# A nanobody interface with an archaeal peroxide stress regulator

The target was an archaeal peroxide stress response regulator of the Fur family of transcriptional regulators.

Target sequence: MISSENLESSIINTFRNSGYRATPQRIAISKYVLSSRQHPTAQRAYLEVKKEHPTVSLATIYTTIKILKDSGLILELNMPRGQTRFDPNIEPHAHLLCLKCGSIRDWMDPIMPELIARVSDEANFTVIGSSLDLKGICERCEKRGESPAKGQSQASRAEASQ

Starting nanobody, numbered sequentially along the chain: EVQLVESGGGVVQPGRSLRLSCAASGFTIKHYGMHWVRQAPGKGLEWIGNIFANGVTFSNPSLKSLVTISRDDSTNTLYLQMNSLRAEDTAIYYCARGFYYPGTGRFYFDYWGKGTLVTVSS

Here is the predicted structure of the unmutated complex.
């Protein structure tokens, strides 16, 4: 399994192979973005990194994110409204977008790369990239539509993957 | 049926290089994350590194100067190049198919090879 220490080494190599210094600020930005499960914006990354690196600028955030994106380490999510979000999950997967609350969840299953392989073979087409956005209503928002209790919900928790 | 078969192990002198191969069948490796993992005698599993579908590689920082991971999509084969081998590199080397699960931030391996033994000794 990959740990955050293994991630730091890969970050440093990425910067050096791209001709950039692996400064402490760039490493911190990259660790946050690459380890985040919340599809962060540049502004969110700025606020989080500033906690440990008070002198970080927003310009450094954007330039660092661009290096990560150009190196293939993150994807940019096209949001219909709001700020651009970034996704450290570069494997084929789906995004579950709730139209009510705007939440985004990743869904990974071996069927995703299997589908791409089938399409590539059957259509004689070289697939270079893919994205799948499934728009709907999450369980929390479905329950609110049924007669929600005013202002109360269970604390959210992660479900185990398969 | 998914199968992963490692080869290229054996006895090698310290300071030499070795390339391991992993032949995959039952799936097309270029669409999946592929990993190398090793287990030294009496120790736990140690992740060596991976290659993502888009070709990006990650490696264990203690081993990065000694290893290169690559694949040949035309032969459906994963490779591990190891240079400047030391006695500490003696281990069974496995290739594995894995997925990144965003909820945990970790890789999970769903298929493994049987491994190939590398012994580094003078």
């Amino acid at each position: 399994m990959i740990s955050s220490e293994n991630l730091e080494s890969s970050i440093i190599n990425t910067f050096r192979n791209s001709g950039y210094r692996a400064t402490p600020q760039r490493i911190a930005i990259s660790k946050y973005v690459l380890s985040s499960r919340q599809h962060p914006t540049a502004q969110r990354a700025y606020l989080e990194v500033k906690k440990e690196h008070p002198t970080v600028s927003l310009a450094t955030i954007y330039t660092t994110i661009k290096i990560l994106k150009d190196s293939g380490l993150i994807l940019e999510l096209n949001m219909p409204r709001g700020q651009t979000r970034f996704d450290p999950n570069i494997e084929p997967h789906a995004h579950l977008l709730c139209l009510k609350c705007g939440s985004i969840r990743d869904w990974m299953d071996p069927i995703m790369p299997e589908l791409i392989a089938r399409v590539s073979d059957e259509a004689n087409f070289t697939v270079i990239g893919s994205s799948l956005d499934l728009k709907g209503i999450c369980e929390r928002c479905e329950k609110r539509g049924e007669s929600p209790a005013k202002g109360q919900s269970q604390a959210s928790r992660a479900e185990a993957s398969q | 049926e998914v199968q992963l078969v490692e080869s290229g192990g054996g006895v090698v002198q310290p300071g030499r290089s070795l390339r391991l191969s992993c032949a995959a069948s039952g799936f097309t490796i270029k669409h999946y994350g592929m990993h190398w993992v090793r287990q030294a005698p009496g120790k736990g599993l140690e992740w060596i590194g991976n290659i993502f579908a888009n070709g990006v590689t990650f490696s264990n920082p203690s081993l990065k100067s000694l290893v290169t991971i690559s694949r040949d999509d035309s032969t459906n084969t994963l490779y591990l190049q190891m240079n400047s081998l030391r006695a500490e590199d003696t281990a069974i080397y496995y290739c594995a198919r894995g997925f990144y699960y965003p909820g945990t931030g970790r890789f999970y391996f769903d298929y493994w090879g049987k491994g190939t033994l590398v012994t580094v000794s003078s």

All structures and effects on binding described here were computed, and none has been tested by experiment.

## CDR3 against the target's loops

The first trial made the change Y101R in CDR3, where the tyrosine had rested against target M108. Once it was made, the predicted interaction with the target was severely undermined relative to the starting design, which served as the reference. No reliable bound arrangement emerged. A charged arginine was probably a poor partner for the nonpolar side chain of methionine.

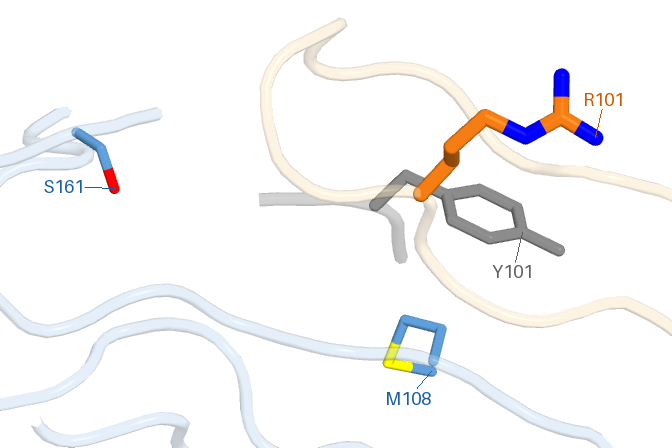
Y101R beside target M108, with the old side chain in gray, the new one in orange and target residues in blue. Here and below, any dashes link polar atoms that lie close in one sampled model; a bond that most other predictions lack is treated as absent in the text.

The next change, F99Y, added a hydroxyl to a CDR3 ring that lay against target M108 and P110. The outcome was no real change in predicted binding, and the reference kept F99. The tyrosine retained both contacts and also reached target P113, suggesting that the ring did the useful work and the hydroxyl was merely tolerated.

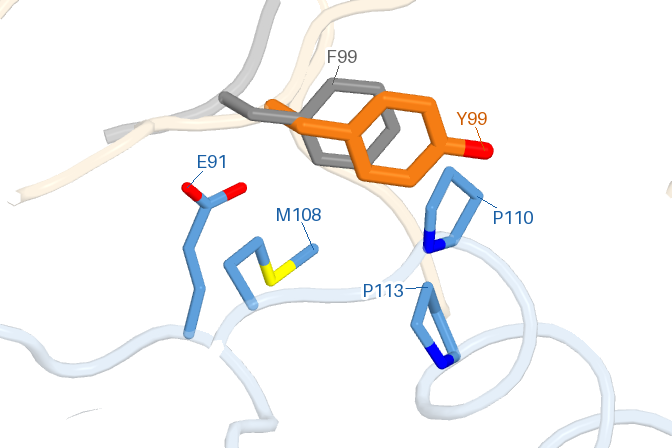
F99Y among target E91, M108, P110 and P113.

T104K+F107L altered CDR3 where T104 had grazed target R37 and F107 had leaned on target I2. In this variant, modeled recognition of the target was poorer, and the binder could not be placed with confidence. A lysine near target R37 may have brought like charges together, or leucine may have fitted less well, but the trial did not separate these possibilities.

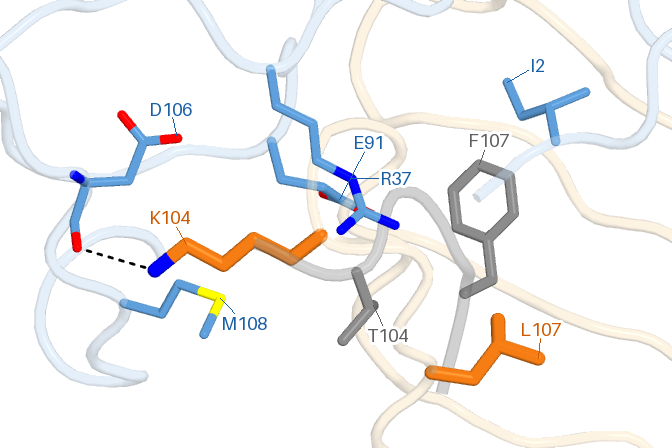
T104K+F107L with target I2, R37 and E91.

P102Q replaced a CDR3 proline that sat against target N89 with a flexible, polar glutamine. Predicted binding stayed about level, and the reference was unchanged. Q102 met target P88 instead. In CDR1, T28 gained a hydrogen bond to target D121, H31 reached target S120 and Y32 reached target A117, while binder F99 lost target M108. The contacts appeared to have been redistributed without net benefit.

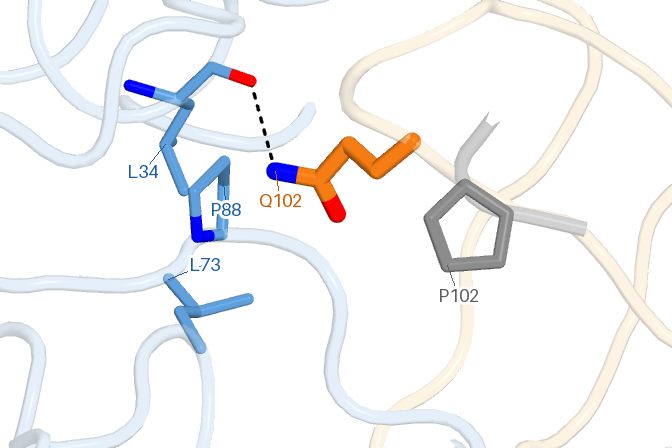
P102Q near target L34, L73 and P88, with the old binder overlaid on the new pose.

F107E put a carboxylate in place of the CDR3 ring beside target I2. When it was applied, contact with the target was expected to weaken sharply. No dependable complex was obtained, but a negative charge plausibly suited neither the nonpolar isoleucine nor the nearby acidic target E91.

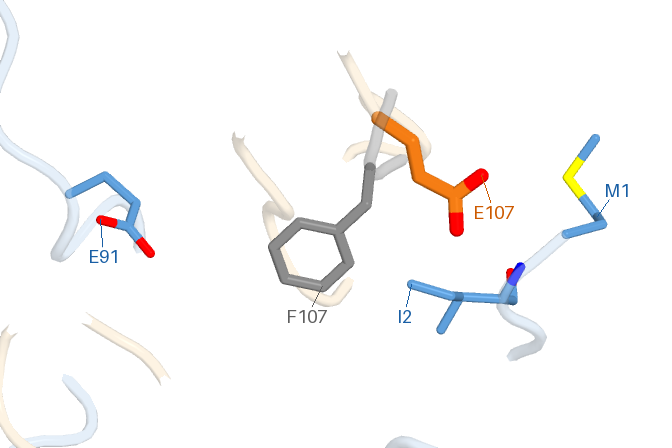
F107E alongside target M1, I2 and E91.

G98K introduced a long, charged side chain near the base of CDR3, where glycine had only brushed target E91. With this change, the computed interaction was badly undermined, and no convincing pose was found. Although lysine can pair with glutamate, this position may have lacked room for it, or the loop may have needed the backbone freedom of glycine.

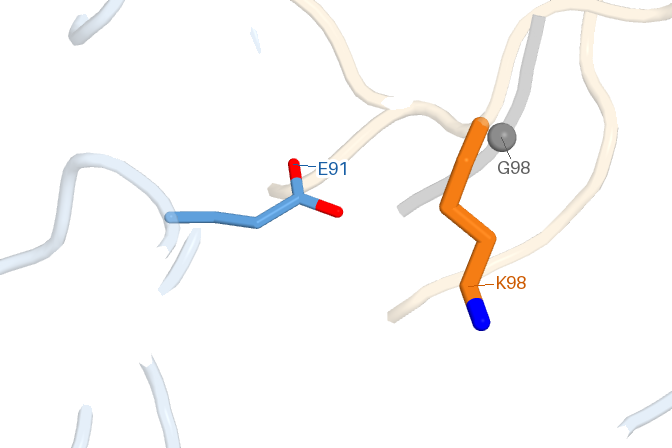
G98K near target E91, with the variant overlaid on the earlier design's pose.

## CDR2 and CDR3 around target N89 to E91

F52Y+P102I changed the CDR2 ring that covered target I90 and E91, together with the CDR3 proline next to target N89. The outcome was a large loss of predicted binding, with no trustworthy placement of the binder. Burying a hydroxyl without a hydrogen-bond partner is costly and could explain this, although neither change was tried alone.

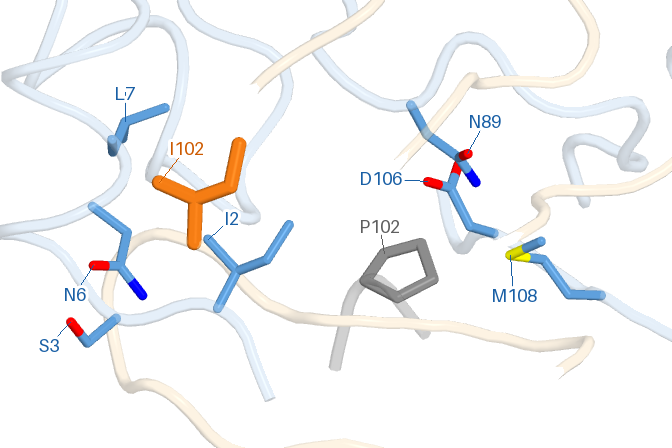
P102I with target I2, L7 and N89, the variant overlaid on the earlier design's pose.

Y101L+P102I placed aliphatic side chains at the adjacent CDR3 positions that had touched target M108 and N89, respectively. In this variant, predicted recognition of the target was better, and it became the reference.

The binder shifted on the target. L101 stayed against target M108, while I102 met target I90 and formed a hydrogen bond through its backbone to target R37. Binder F58 lost target L7, and binder F99 lost target P110. Leucine plausibly matched the methionine well, and replacing proline may have let the backbone settle differently, but the credit belonged to the pair. The result also cast suspicion on F52Y in the preceding trial, without proving it responsible.

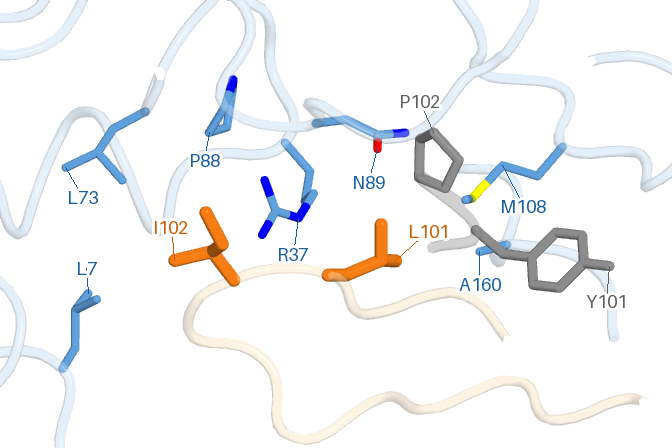
Y101L+P102I with target R37, P88, N89 and M108, the old binder overlaid on the new pose.

F99I exchanged a flat ring for a branched side chain at a CDR3 position that now contacted target E91, M108, D109 and P113. Computed binding went down steeply, and the variant had no well-defined bound pose. Since tyrosine had been tolerated here, the site seemed to require the shape and reach of an aromatic ring, which hydrophobicity alone could not replace.

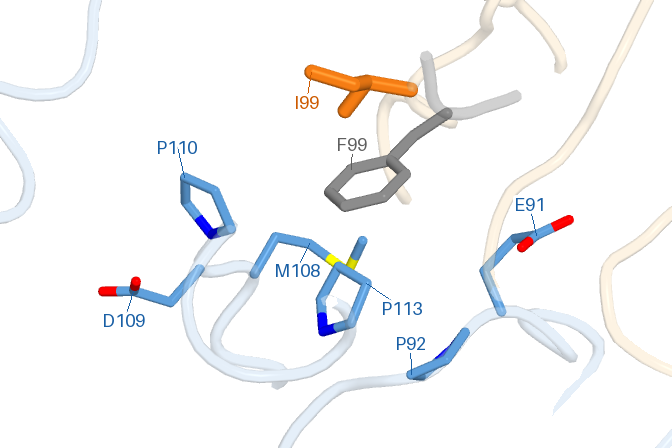
F99I among target E91, M108, D109, P110 and P113.

## The CDR loops along the target's helices and N-terminus

Y32F removed the hydroxyl from a CDR1 ring that rested on target P113, in a helix. When it was applied, contact with the target was predicted to strengthen, and the change joined the reference. F32 touched both P113 and E114 of the target, and binder R97 gained a salt bridge with that glutamate. Binder F99 also regained target P110, and I102 reached target L34. Losing the hydroxyl may have allowed a closer seating against the helix, with effects that spread into CDR3.

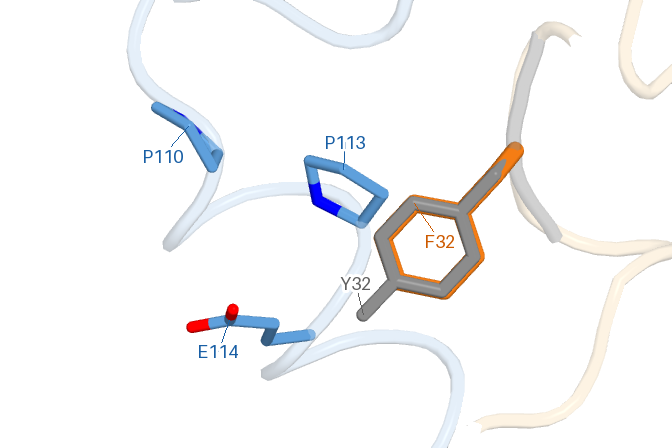
Y32F beside target P110, P113 and E114.

F58V+R106L shortened a CDR2 side chain lying on target S10 and L73, and replaced a CDR3 arginine that by then had no lasting partner on the target. Once these changes were made, the modeled interaction was undermined. Neither V58 nor L106 held a consistent contact. Valine was probably too short to cover the surface that the ring had covered, though a contribution from R106L could not be excluded.

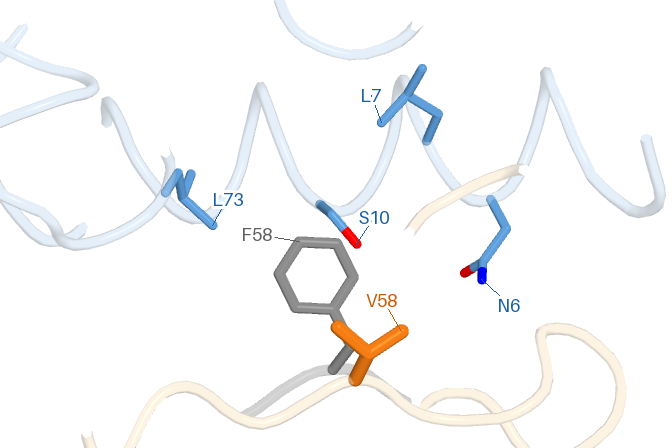
F58V with target N6, L7, S10 and L73.

Y100D changed a CDR3 residue that lay against target I2 and hydrogen-bonded through its backbone to target E91. The outcome was a heavy loss of predicted binding, and the bound arrangement became uncertain. Aspartate likely removed nonpolar cover from the isoleucine while bringing a negative charge close to the glutamate.

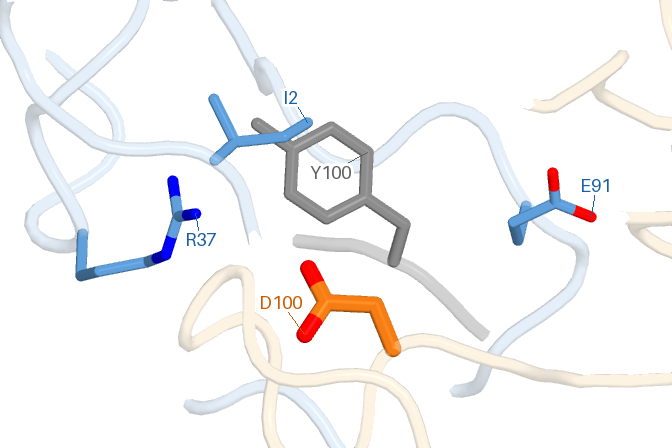
Y100D near target I2, R37 and E91.

H31K+R106N replaced the CDR1 histidine that sat on target I116 and A117, along with the unengaged CDR3 arginine. In this variant, computed recognition was far poorer. Yet K31 kept the same partners, N106 stayed unengaged, and binder L101 gained target N89, so the contacts did not explain the loss. A lysine charge beside a nonpolar stretch of helix was one possible cost, and an indirect role for R106 was another.

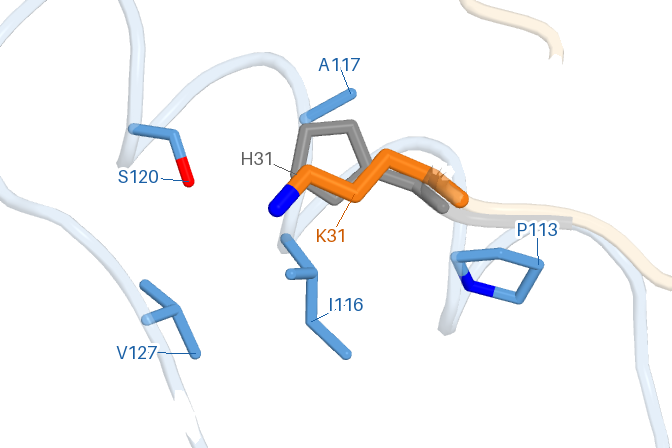
H31K beside target P113, I116, A117 and S120.

## The flank and tip of CDR3, and neighboring CDR1

F107P put proline at a CDR3 position whose ring now only skimmed target I2. Predicted binding went up, and this variant became the reference. P107 made no persistent contact itself, but binder L101 gained target N89 and binder D110 gained target P110. Proline restricts the backbone, so it may have held CDR3 in a shape that presented other residues better. This also suggested that the earlier F107E result had reflected more than the removal of a ring, although the reference had changed in between.

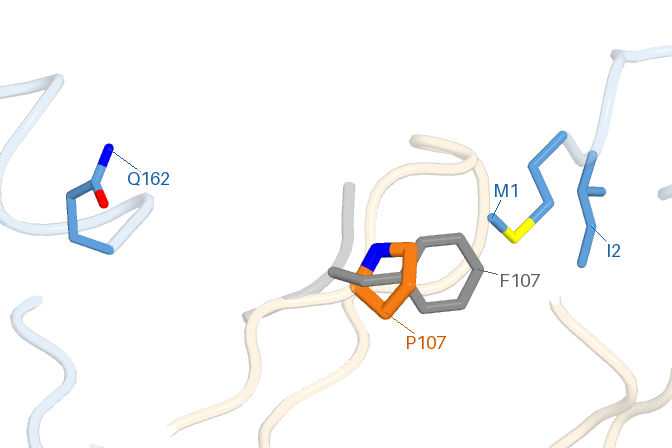
F107P with target M1, I2 and Q162.

I102W+G105A enlarged two CDR3 residues. I102 had nestled against target L34 and I90, with its backbone bonded to target R37, while G105 had lightly touched target M1 and I2. When the pair was applied, contact with the target was expected to weaken greatly.

W102 kept target L34 and reached target I2, L7 and S10, but gave up I90 and the hydrogen bond. A105 only grazed target M1, and binder D110 lost target P110. The bulky indole may have been unable to sit where isoleucine had, or alanine may have strained a turn that needed glycine.

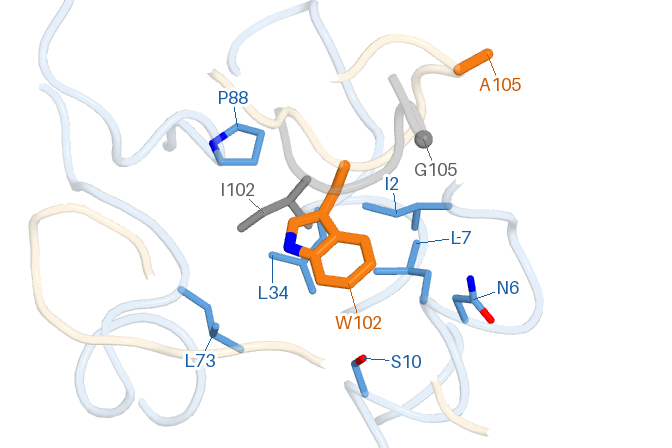
I102W+G105A among target I2, L7, S10 and L34.

F32L substituted leucine for the CDR1 ring that lay across target P113 and E114. Once it was made, the predicted interaction was strongly undermined, with no credible pose remaining. Both tyrosine and phenylalanine had supported a contact here, so a flat aromatic face against the target's proline was probably important.

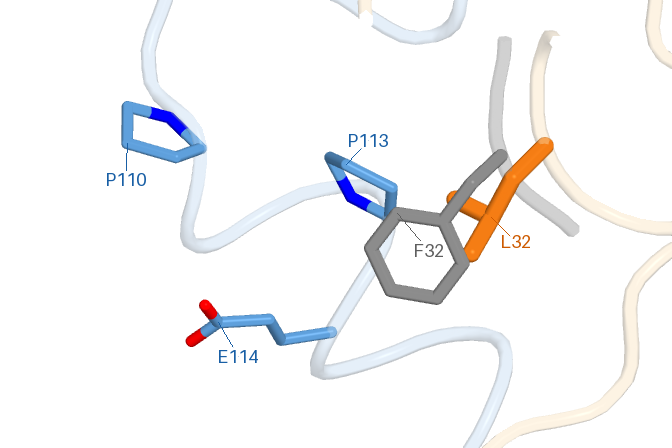
F32L next to target P110, P113 and E114.

I102E+G103D introduced neighboring acids at the CDR3 tip, where I102 had engaged target L34, I90 and R37, and G103 had brushed target L7 and R37. The outcome was a large loss of modeled binding. E102 kept the backbone hydrogen bond to target R37 but lost the nonpolar contacts, and D103 merely grazed that arginine without forming a salt bridge.

Binder F58 and Y100 picked up target I2 and M1, respectively, whereas binder L101 and D110 let go of target N89 and P110. A nearby positive charge apparently could not compensate for placing acids on a largely hydrophobic patch.

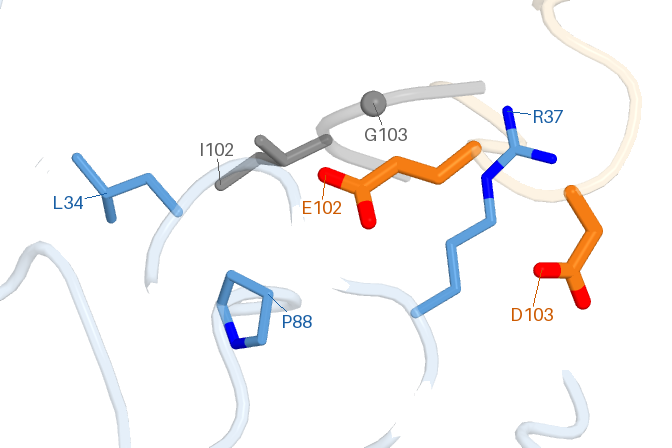
I102E+G103D near target L34, R37 and P88, with the old binder overlaid on the new pose.

Y108G removed a CDR3 side chain that had no stable contact with the target in the reference. In this variant, predicted recognition was poorer. G108 likewise stayed clear of the target, but binder F99 lost target P113 and binder D110 lost target P110, while H31 gained target P113. The tyrosine may have braced the loop, which glycine would have left more mobile.

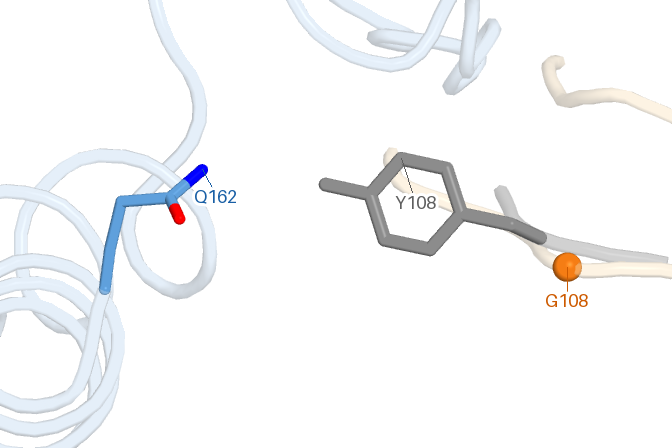
Y108G with target Q162.

## The interface as a whole

The best design carried Y32F+Y101L+P102I+F107P. It was predicted to bind far better than the starting nanobody, with moderate confidence in its modeled interface.

Final sequence: EVQLVESGGGVVQPGRSLRLSCAASGFTIKHFGMHWVRQAPGKGLEWIGNIFANGVTFSNPSLKSLVTISRDDSTNTLYLQMNSLRAEDTAIYYCARGFYLIGTGRPYFDYWGKGTLVTVSS

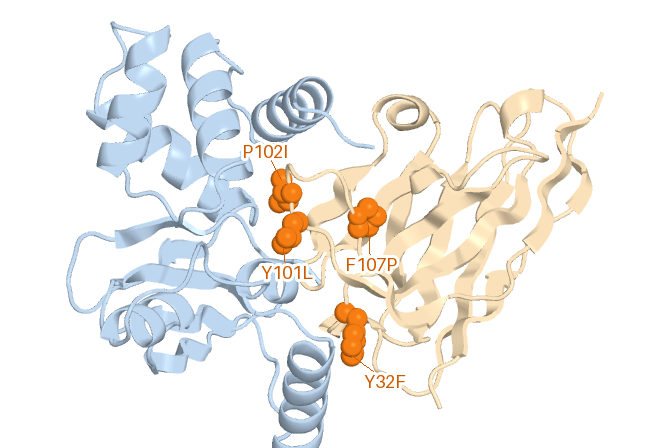
The whole final complex, with the target in pale blue, the binder in pale orange and the side chains that differ from the start as orange spheres.

The predictions favored a largely nonpolar binding surface with carefully matched shapes. Aromatic rings suited binder position 99, against target M108 to P113, and position 32, against target P113 and E114, where phenylalanine fared best. The aliphatic pair L101 and I102 suited target M108, N89, I90 and L34, and binder Y100 covered target I2. Polar support came from the salt bridge between binder R97 and target E114, and from the backbone hydrogen bonds of Y100 and I102 to target E91 and R37.

Around this center, the predictions favored proline at binder position 107 and retention of G98 and Y108, probably for the shape of CDR3. They also supported keeping binder H31, F52 and F58, though that evidence came only from paired changes. The changes to avoid were the charged replacements tried at binder positions 98, 100, 101 and 107, aliphatic substitutes for the rings at 32 and 99, and the bulky or acidic combinations at the CDR3 tip.